Designing a minibinder for a winged helix-turn-helix regulator

A histidine, set in a loop between two helices, is the only aromatic residue at this site on a bacterial winged helix-turn-helix transcriptional regulator. The binder is a 70-residue helical miniprotein. All structures and binding effects described here are computed predictions, not measurements.

Target: MDTCRPKPPLPARSLIDVGEAERLGVLFKSLAHPTRLRLLHAMIRAGELNVSDLAREVEMTAQAVSNQLQRLAEISVVTSRRDGLQIIYRVIDPCVPVLLERGWCHIDEFDATAVAEAETR

Starting binder: SNLSPEGQKVYELLKKYIDEDDDIKQDVIDMVKLAKAGKMSDVRKDIKGNAGSLSDEELEEVLEEIKALL

Computed backbone of the complex, before any changes:
Amino acid sequence: MDTCRPKPPLPARSLIDVGEAERLGVLFKSLAHPTRLRLLHAMIRAGELNVSDLAREVEMTAQAVSNQLQRLAEISVVTSRRDGLQIIYRVIDPCVPVLLERGWCHIDEFDATAVAEAETR
Amino acid sequence: SNLSPEGQKVYELLKKYIDEDDDIKQDVIDMVKLAKAGKMSDVRKDIKGNAGSLSDEELEEVLEEIKALL
């Protein structure tokens, strides 16, 4: 279910209240780990992945990856299903791919500025 | 707590480097099992994956302290 409603542009809004800021903080903290970003991207690339494949992608033990995935599931960023003896995970928060794309856009703009400065020297 | 006395010491060591909002008790339980099985390369991988702020030097110190505690 899409719960993102159109809202005024950020400058026109009232200051974010403490409760909203805390809830956004939970989301951003969950993403502020390089390994979690790599896990999320691996699942987005493949549609879904089992724990063994994810562990290989991020060079951790399967148990350690499972612990990370359970934390993400607790806040409804990912979900799992059983497939025989495997547990398969996928990203279900529709905002996570958008946040990754915008974060890459930020990185790309930084890199483009650095290249332009090098070319004018 | 659910941690052994050794596990509690490892927990206190690692929580300095891992985000306090994360519940790392299960990670500690798993790492103690790996370390007691002699699988220190797996312990290294899992610390590095869970604690992105550690330098290589800090990681080696933490691994040596874990070995000494166990």

The histidine is the target's His33. It belongs to one patch, running from Lys29 to Arg36; a second runs from Glu59 to Arg71. Mutated residues are always the binder's, and their contact partners the target's. Each design is built on and compared with the reference, the best design so far.

Design 1. Asp21→Glu and Gly52→Tyr alter two binder loops. Asp21 forms a salt bridge with the target's Lys29, while Gly52 has no lasting contact. This variant is predicted to bind more strongly than the starting reference. Glu21 keeps the bridge and also packs against Lys29. Tyr52 lies against His33 and Pro34 and hydrogen-bonds to the Ala32 backbone, though the binder's Asp27 stops packing on Asn67. Both longer side chains add contact, so either may contribute. This becomes the reference.

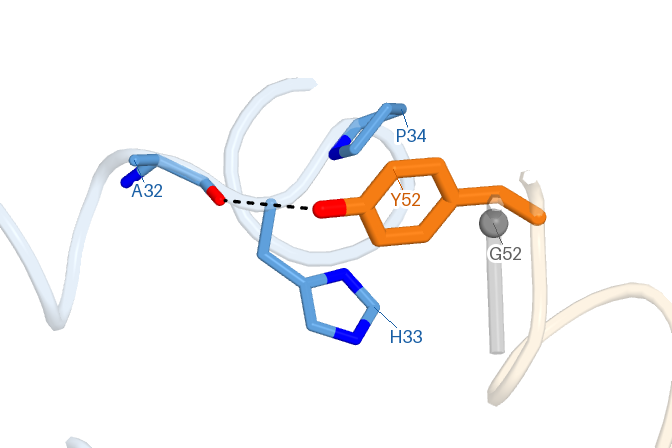
Gly52→Tyr beside the target's Ala32, His33 and Pro34, with the old residue gray, the new one orange and target residues blue. Only one of the repeated predictions is pictured each time, with dashes for its possible hydrogen bonds; the text counts only contacts that most of the models share.

Design 2. Asp23→Gln changes a loop residue whose backbone hydrogen-bonds to Arg71. Asp46→Thr changes a helix 3 residue that hydrogen-bonds to Thr61, including its backbone, and packs against Thr61 and Ala64. Compared with the reference, the pair produces far looser predicted binding, and no reliable complex emerges. Threonine may be unable to reproduce the carboxylate's hydrogen bonds, although neither mutation is tested alone.

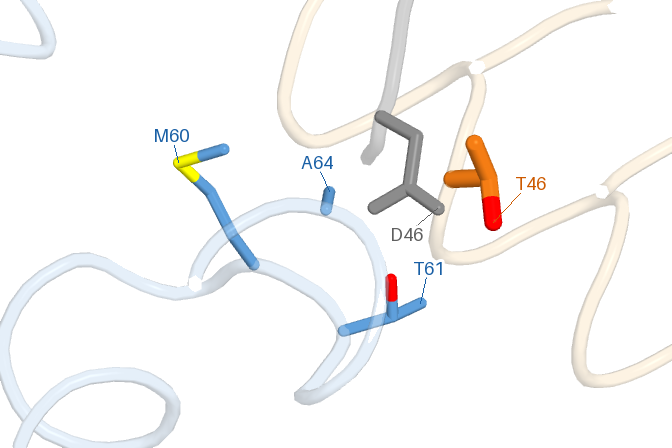
Asp46→Thr near the target's Met60, Thr61 and Ala64.

Design 3. Glu21→Asp shortens the partner of Lys29, Ile24→Gln replaces a loop residue that grazes Arg71, and Lys45→Ala removes helix 3 packing against Glu59. Should these be adopted, the target is expected to be held more weakly. Asp21 retains the salt bridge without the packing, Gln24 still only grazes Arg71, and Ala45 scarcely reaches Glu59 or Met60. Lost packing is a possible cause, but we cannot assign it to one position.

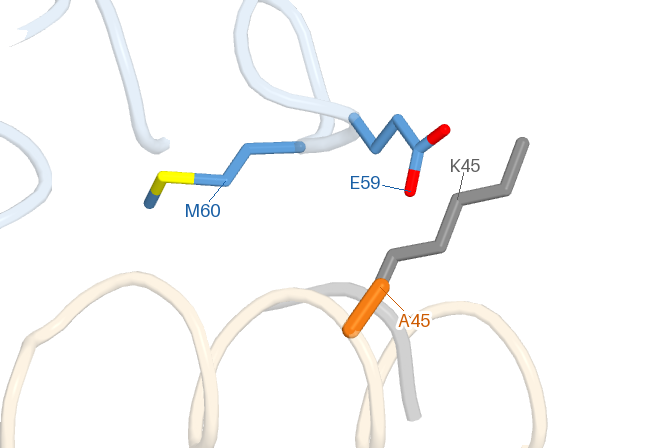
Lys45→Ala beside the target's Glu59 and Met60.

Design 4. Asp22→Ser replaces a loop residue salt-bridged to Arg36, and Tyr52→Ile replaces the ring that meets Ala32, His33 and Pro34. Applied to this binder, the pair is predicted to be detrimental. Ser22 only brushes Arg36, and Ile52 packs against His33 alone. Both positions probably give up contact without gaining anything in return.

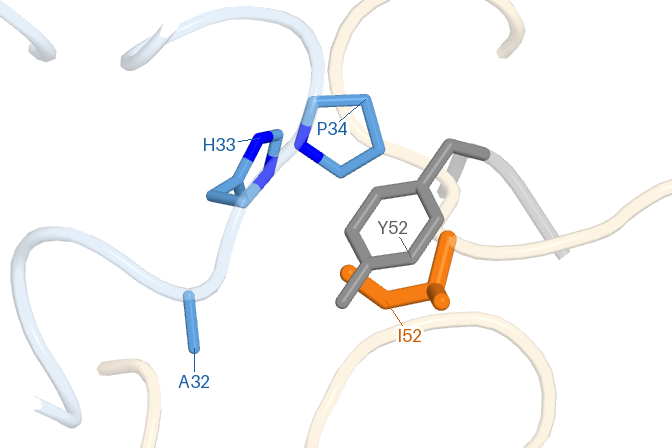
Tyr52→Ile beside the target's Ala32, His33 and Pro34.

Design 5. Ile24→Glu puts an acid where the binder grazes Arg71, Tyr52→Asp exchanges the ring on His33 and Pro34 for another acid, and Leu63→Ala trims a helix 4 residue with no stable target contact. Together they strongly disfavor predicted binding. Glu24 forms no salt bridge, and neither Asp52 nor Ala63 engages the target. A new backbone hydrogen bond from the binder's Asn50 to His33 does not compensate. Losing the ring likely hurts, and the smaller Ala63 might also loosen the binder's fold.

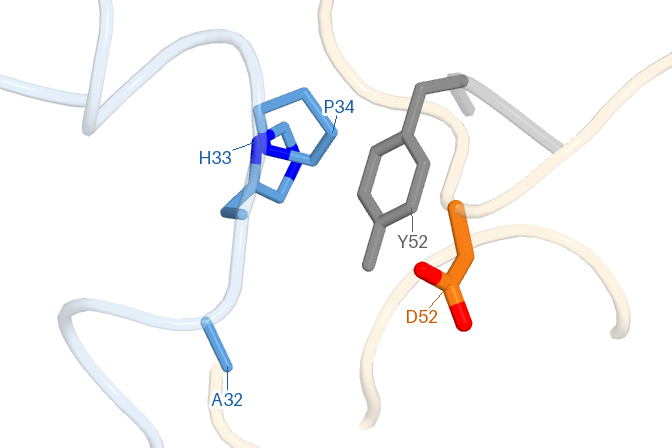
Tyr52→Asp near the target's Ala32, His33 and Pro34.

Design 6. Asn50→Asp charges a helix 3 residue that hydrogen-bonds to Gln68. Tyr52→Phe removes the hydroxyl from the residue contacting Ala32, His33 and Pro34. The variant is expected to show much weaker binding than the reference. Asp50 still bonds to Gln68, while Phe52 retains only Pro34. The lost contacts may matter, or a charge near the target's Met60 may be costly to shield from water. Even chemically modest mutations can add up to a large predicted effect.

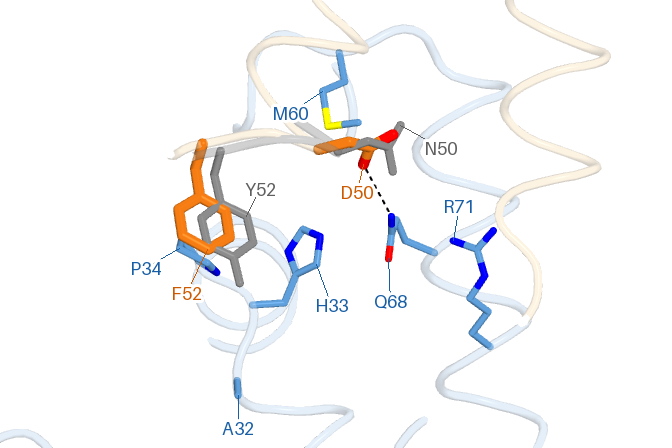
Asn50→Asp and Tyr52→Phe with the target's His33, Pro34, Met60 and Gln68.

Design 7. Asn50→Phe replaces the hydrogen-bond partner of Gln68, and Tyr52→Asp again removes the ring from His33 and Pro34. Relative to the reference, they give looser computed binding. Phe50 makes only glancing contact with Gln68, and Asp52 packs against Pro34 alone. Since the earlier tyrosine replacements also fare poorly, this result need not count against Phe50.

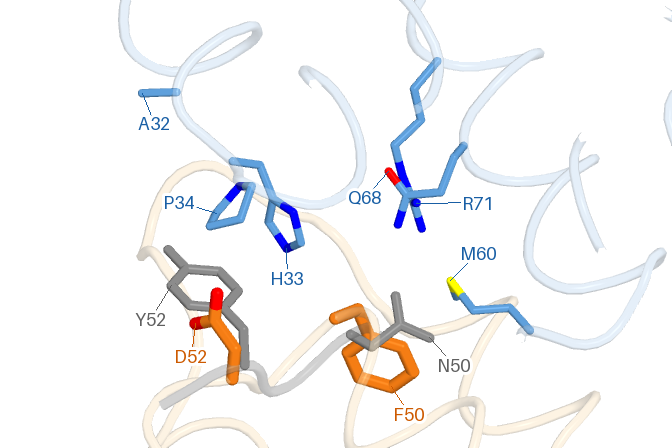
Asn50→Phe and Tyr52→Asp with the target's His33, Pro34, Met60 and Gln68.

Design 8. Gln26→Ile and Asp27→Gln lie in helix 2, where Gln26 now just brushes Asn67, and Asp27 hydrogen-bonds to Asn67 and pairs with Arg71. Asn50→Ser shortens the partner of Gln68. With all three adopted, the target is predicted to be held far more weakly. Ile26 packs against Asn67, but Gln27 merely skims Gln68, and Ser50 skims Met60. The binder's Glu21 and Asp22 also lose their salt bridges, while Asp23 gains one to Arg36. The added packing apparently cannot repay so many lost polar contacts.

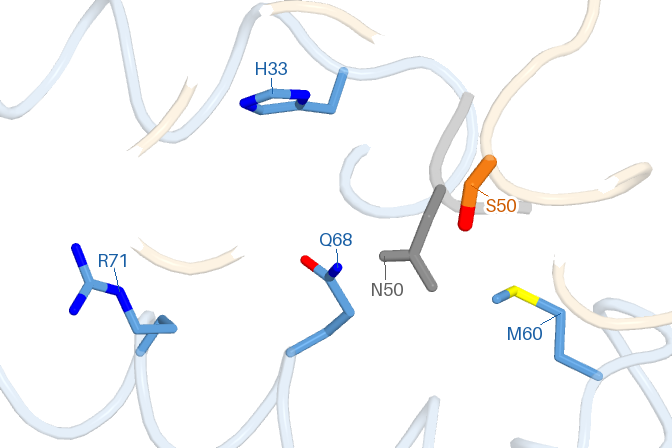
Asn50→Ser among the target's His33, Met60, Gln68 and Arg71.

Design 9. Asp22→Trp, Asp46→Thr and Asn50→Thr replace the partners of Arg36, Thr61 and Gln68, respectively. This combination is predicted to be highly detrimental to binding, and the model finds no dependable arrangement of the two chains. Tryptophan may be too bulky here, but the mutation shared with design 2, Asp46→Thr, is also a suspect.

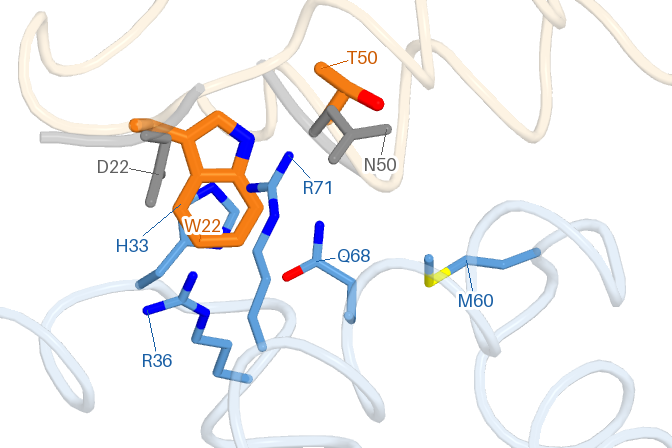
Asp22→Trp and Asn50→Thr near the target's His33, Arg36, Met60 and Gln68.

Design 10. Asp23→Met and Ile24→Gln change the loop facing Arg71, which the first bonds through its backbone and the second grazes. Asn50→Phe again replaces the partner of Gln68. Applied to the reference, the three favor predicted binding. Met23 hardly meets Arg71, but Gln24 now packs against it. Phe50 rests on Met60 and makes a backbone hydrogen bond to His33. The binder's Asp22 gains packing on His33 and a backbone bond to Gln68, while Lys45 loses its Glu59 packing and Tyr52 its Ala32 bond.

The flexible, nonpolar side chain of the target's Met60 suits an aromatic partner, which may explain part of the gain. Yet Gln24 and Phe50 each appeared in a poorer design, so context seems to matter. This becomes the reference.

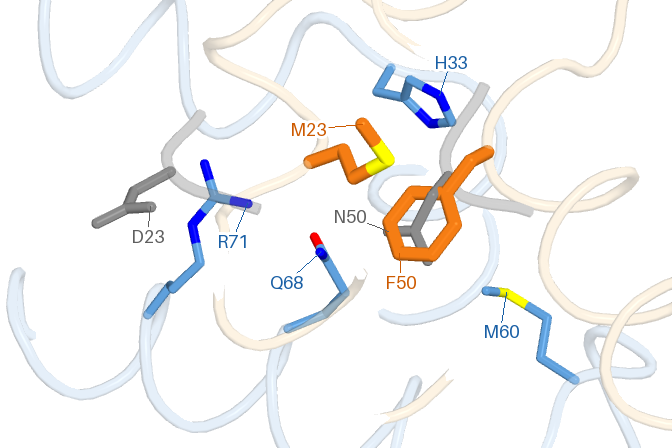
Asn50→Phe and Asp23→Met with the target's His33, Met60, Gln68 and Arg71.

Design 11. Glu21→Asp shortens a residue now only lightly touching Lys29 and Arg36. Asp27→Glu and Asp30→Ser change two helix 2 residues hydrogen-bonded to Asn67, the latter also packed against Gln63. The variant is expected to bind far more weakly than the reference. Asp21 bridges to Lys29, and Glu27 bridges to Arg71 and bonds to Gln68. However, the binder's Ser30 scarcely reaches its partners, and Asp46 slips off Ala64. Both bonds to Asn67 vanish, suggesting that extra salt bridges cannot replace them.

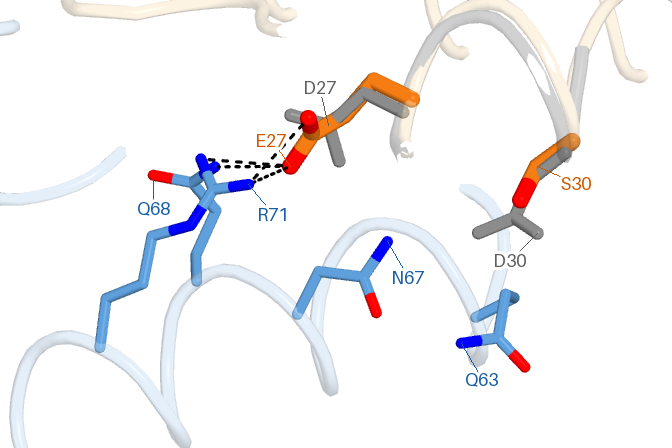
Asp27→Glu and Asp30→Ser facing the target's Gln63, Asn67, Gln68 and Arg71.

Design 12. Asp30→Asn neutralizes the partner of Gln63 and Asn67. In helix 3, Lys45→Tyr replaces a residue now just brushing Glu59 and Met60, and Gly49→Gln enlarges one whose backbone hydrogen-bonds to Thr35. Compared with the reference, they produce much looser modelled binding, with no trustworthy complex. Glycine allows a close backbone approach that a side chain could obstruct, although the other mutations may contribute.

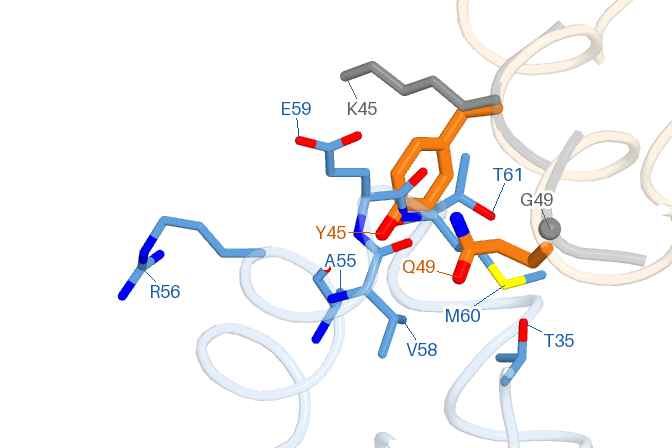
Gly49→Gln and Lys45→Tyr, laid onto the reference's pose, near the target's Thr35, Glu59, Met60 and Thr61.

Design 13. Asp30→Arg reverses the charge facing Gln63 and Asn67, Gly49→His adds a ring at the backbone contact with Thr35, and Tyr52→Val shrinks the residue on Pro34. Should these be adopted, the predicted hold on the target is far weaker. Again the binder cannot be placed reliably. Positions 30 and 49 changed in design 12 too, so either could be responsible, and losing the tyrosine may add to the cost.

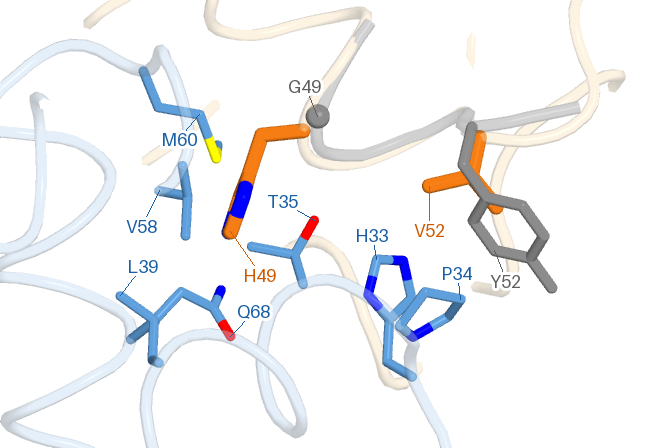
Gly49→His and Tyr52→Val, laid onto the reference's pose, near the target's His33, Pro34, Thr35 and Met60.

Design 14. Asp22→Glu lengthens a residue that packs on His33, bridges to Arg36 and bonds to Gln68 through its backbone. Asp46→Thr replaces the partner of Thr61 and Ala64. The pair is predicted to be severely detrimental, leaving no credible bound structure. All three designs carrying Thr46 share this result despite different accompanying mutations, which strongly suggests that Asp46 anchors the interface.

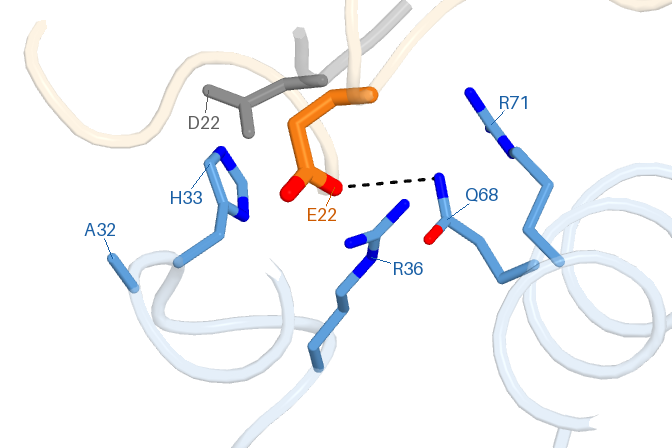
Asp22→Glu near the target's His33, Arg36, Gln68 and Arg71.

Design 15. Asp22→Val makes the partner of His33, Arg36 and Gln68 nonpolar. Lys25→Pro changes the first residue of helix 2, which has no persistent target contact, and Lys45→Ala trims the residue brushing Glu59 and Met60. These mutations are computed to favor binding. Val22 gives up the salt bridge, keeps the His33 packing and makes backbone bonds to both Gln68 and Arg71. The binder's Glu21 now engages Arg36 and Ser30, while Pro25 and Ala45 add no contacts. Proline often suits the start of a helix and may steady the preceding loop, but no mutation is isolated. This becomes the reference.

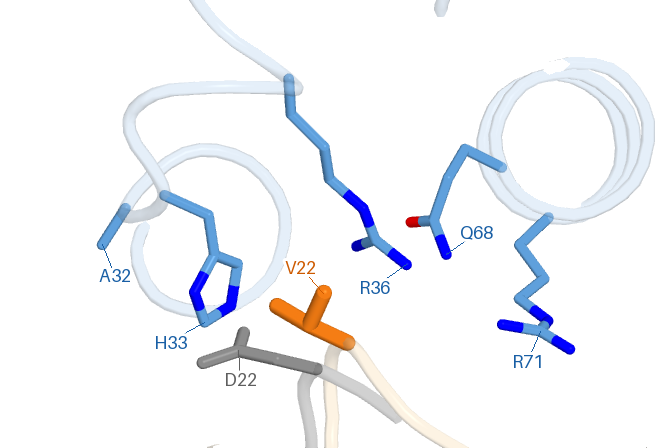
Asp22→Val among the target's His33, Arg36, Gln68 and Arg71.

Design 16. Asp27→Gln neutralizes the partner of Asn67 and Arg71, Leu34→His replaces a helix 2 residue grazing Thr61, and Phe50→His changes the ring on Met60. Predicted binding is much weaker than for the reference. No reliable complex is obtained, so there are no new contacts to interpret. Gln27 also featured in design 8, and the two histidines, more polar than the residues they replace, may suit their surroundings poorly.

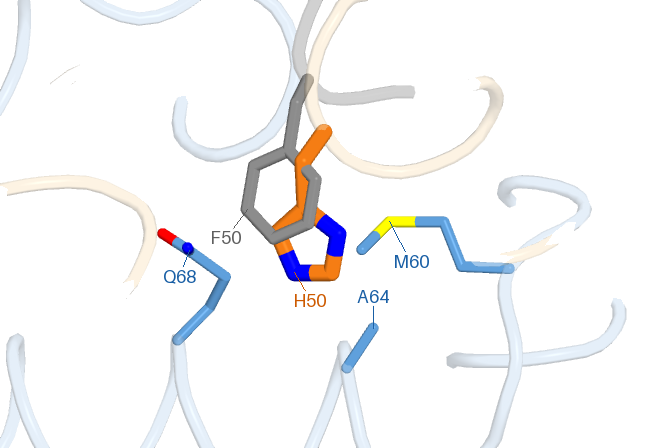
Phe50→His beside the target's Met60, Ala64 and Gln68.

Design 17. Asp19→Asn, Glu21→Gln and Val22→Pro share one loop. Asp19 grazes His33, and Glu21 bonds to Ser30 and Arg36, salt-bridging the latter. Val22 packs on His33 and makes backbone bonds to Gln68 and Arg71. Against the reference, the trio produces looser predicted binding. Asn19 has no lasting contact, and Gln21 only skims His33. Pro22 keeps both backbone bonds but packs against Gln68 instead. Leaving Arg36 without an acidic partner is a plausible cause.

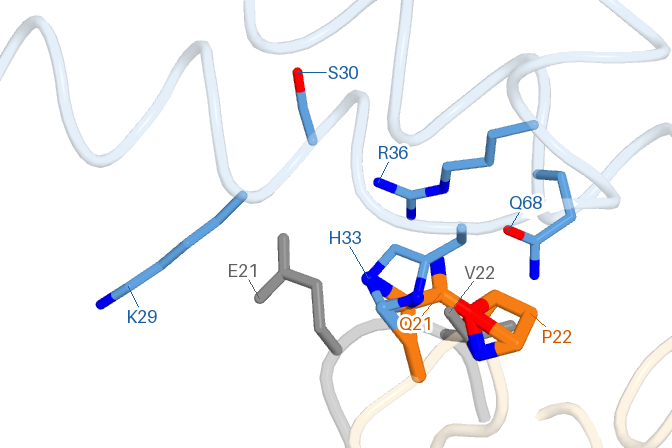
Val22→Pro and Glu21→Gln with the target's Ser30, His33, Arg36 and Gln68.

Design 15 is the best overall, with a confidently modelled interface and far better predicted binding than the start. It carries Asp21→Glu, Asp22→Val, Asp23→Met, Ile24→Gln, Lys25→Pro, Lys45→Ala, Asn50→Phe and Gly52→Tyr.

Final binder: SNLSPEGQKVYELLKKYIDEEVMQPQDVIDMVKLAKAGKMSDVRADIKGFAYSLSDEELEEVLEEIKALL

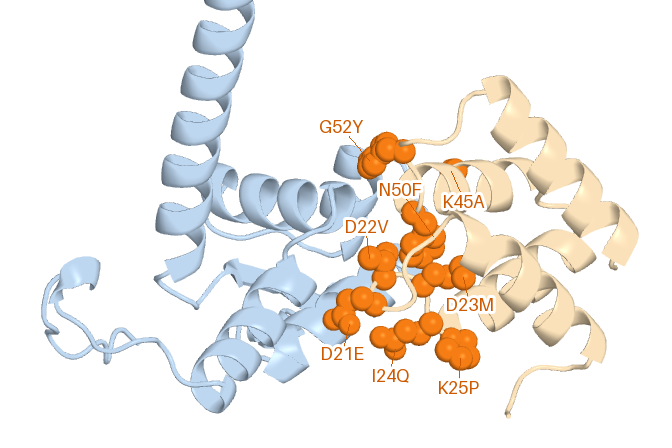
The final complex, with the target pale blue, the binder pale orange and side chains that differ from the start shown as orange spheres.

What does this target want? The predictions favor short acidic side chains at three binder positions: Asp46 against the target's Thr61, and Asp27 and Asp30 against Asn67, with Asp27 also pairing with Arg71. They favor glycine at 49, close to Thr35, followed by Phe50 on Met60 and Tyr52 on Pro34. In the binder's loop, they favor Glu21 for Arg36, a compact nonpolar Val22 against His33, and Gln24 packing and hydrogen-bonding with Arg71. Although these preferences come from combined mutations, the predictions argue against threonine at 46, bulk at 49, replacing the tyrosine at 52, and trading away the hydrogen bonds to Asn67.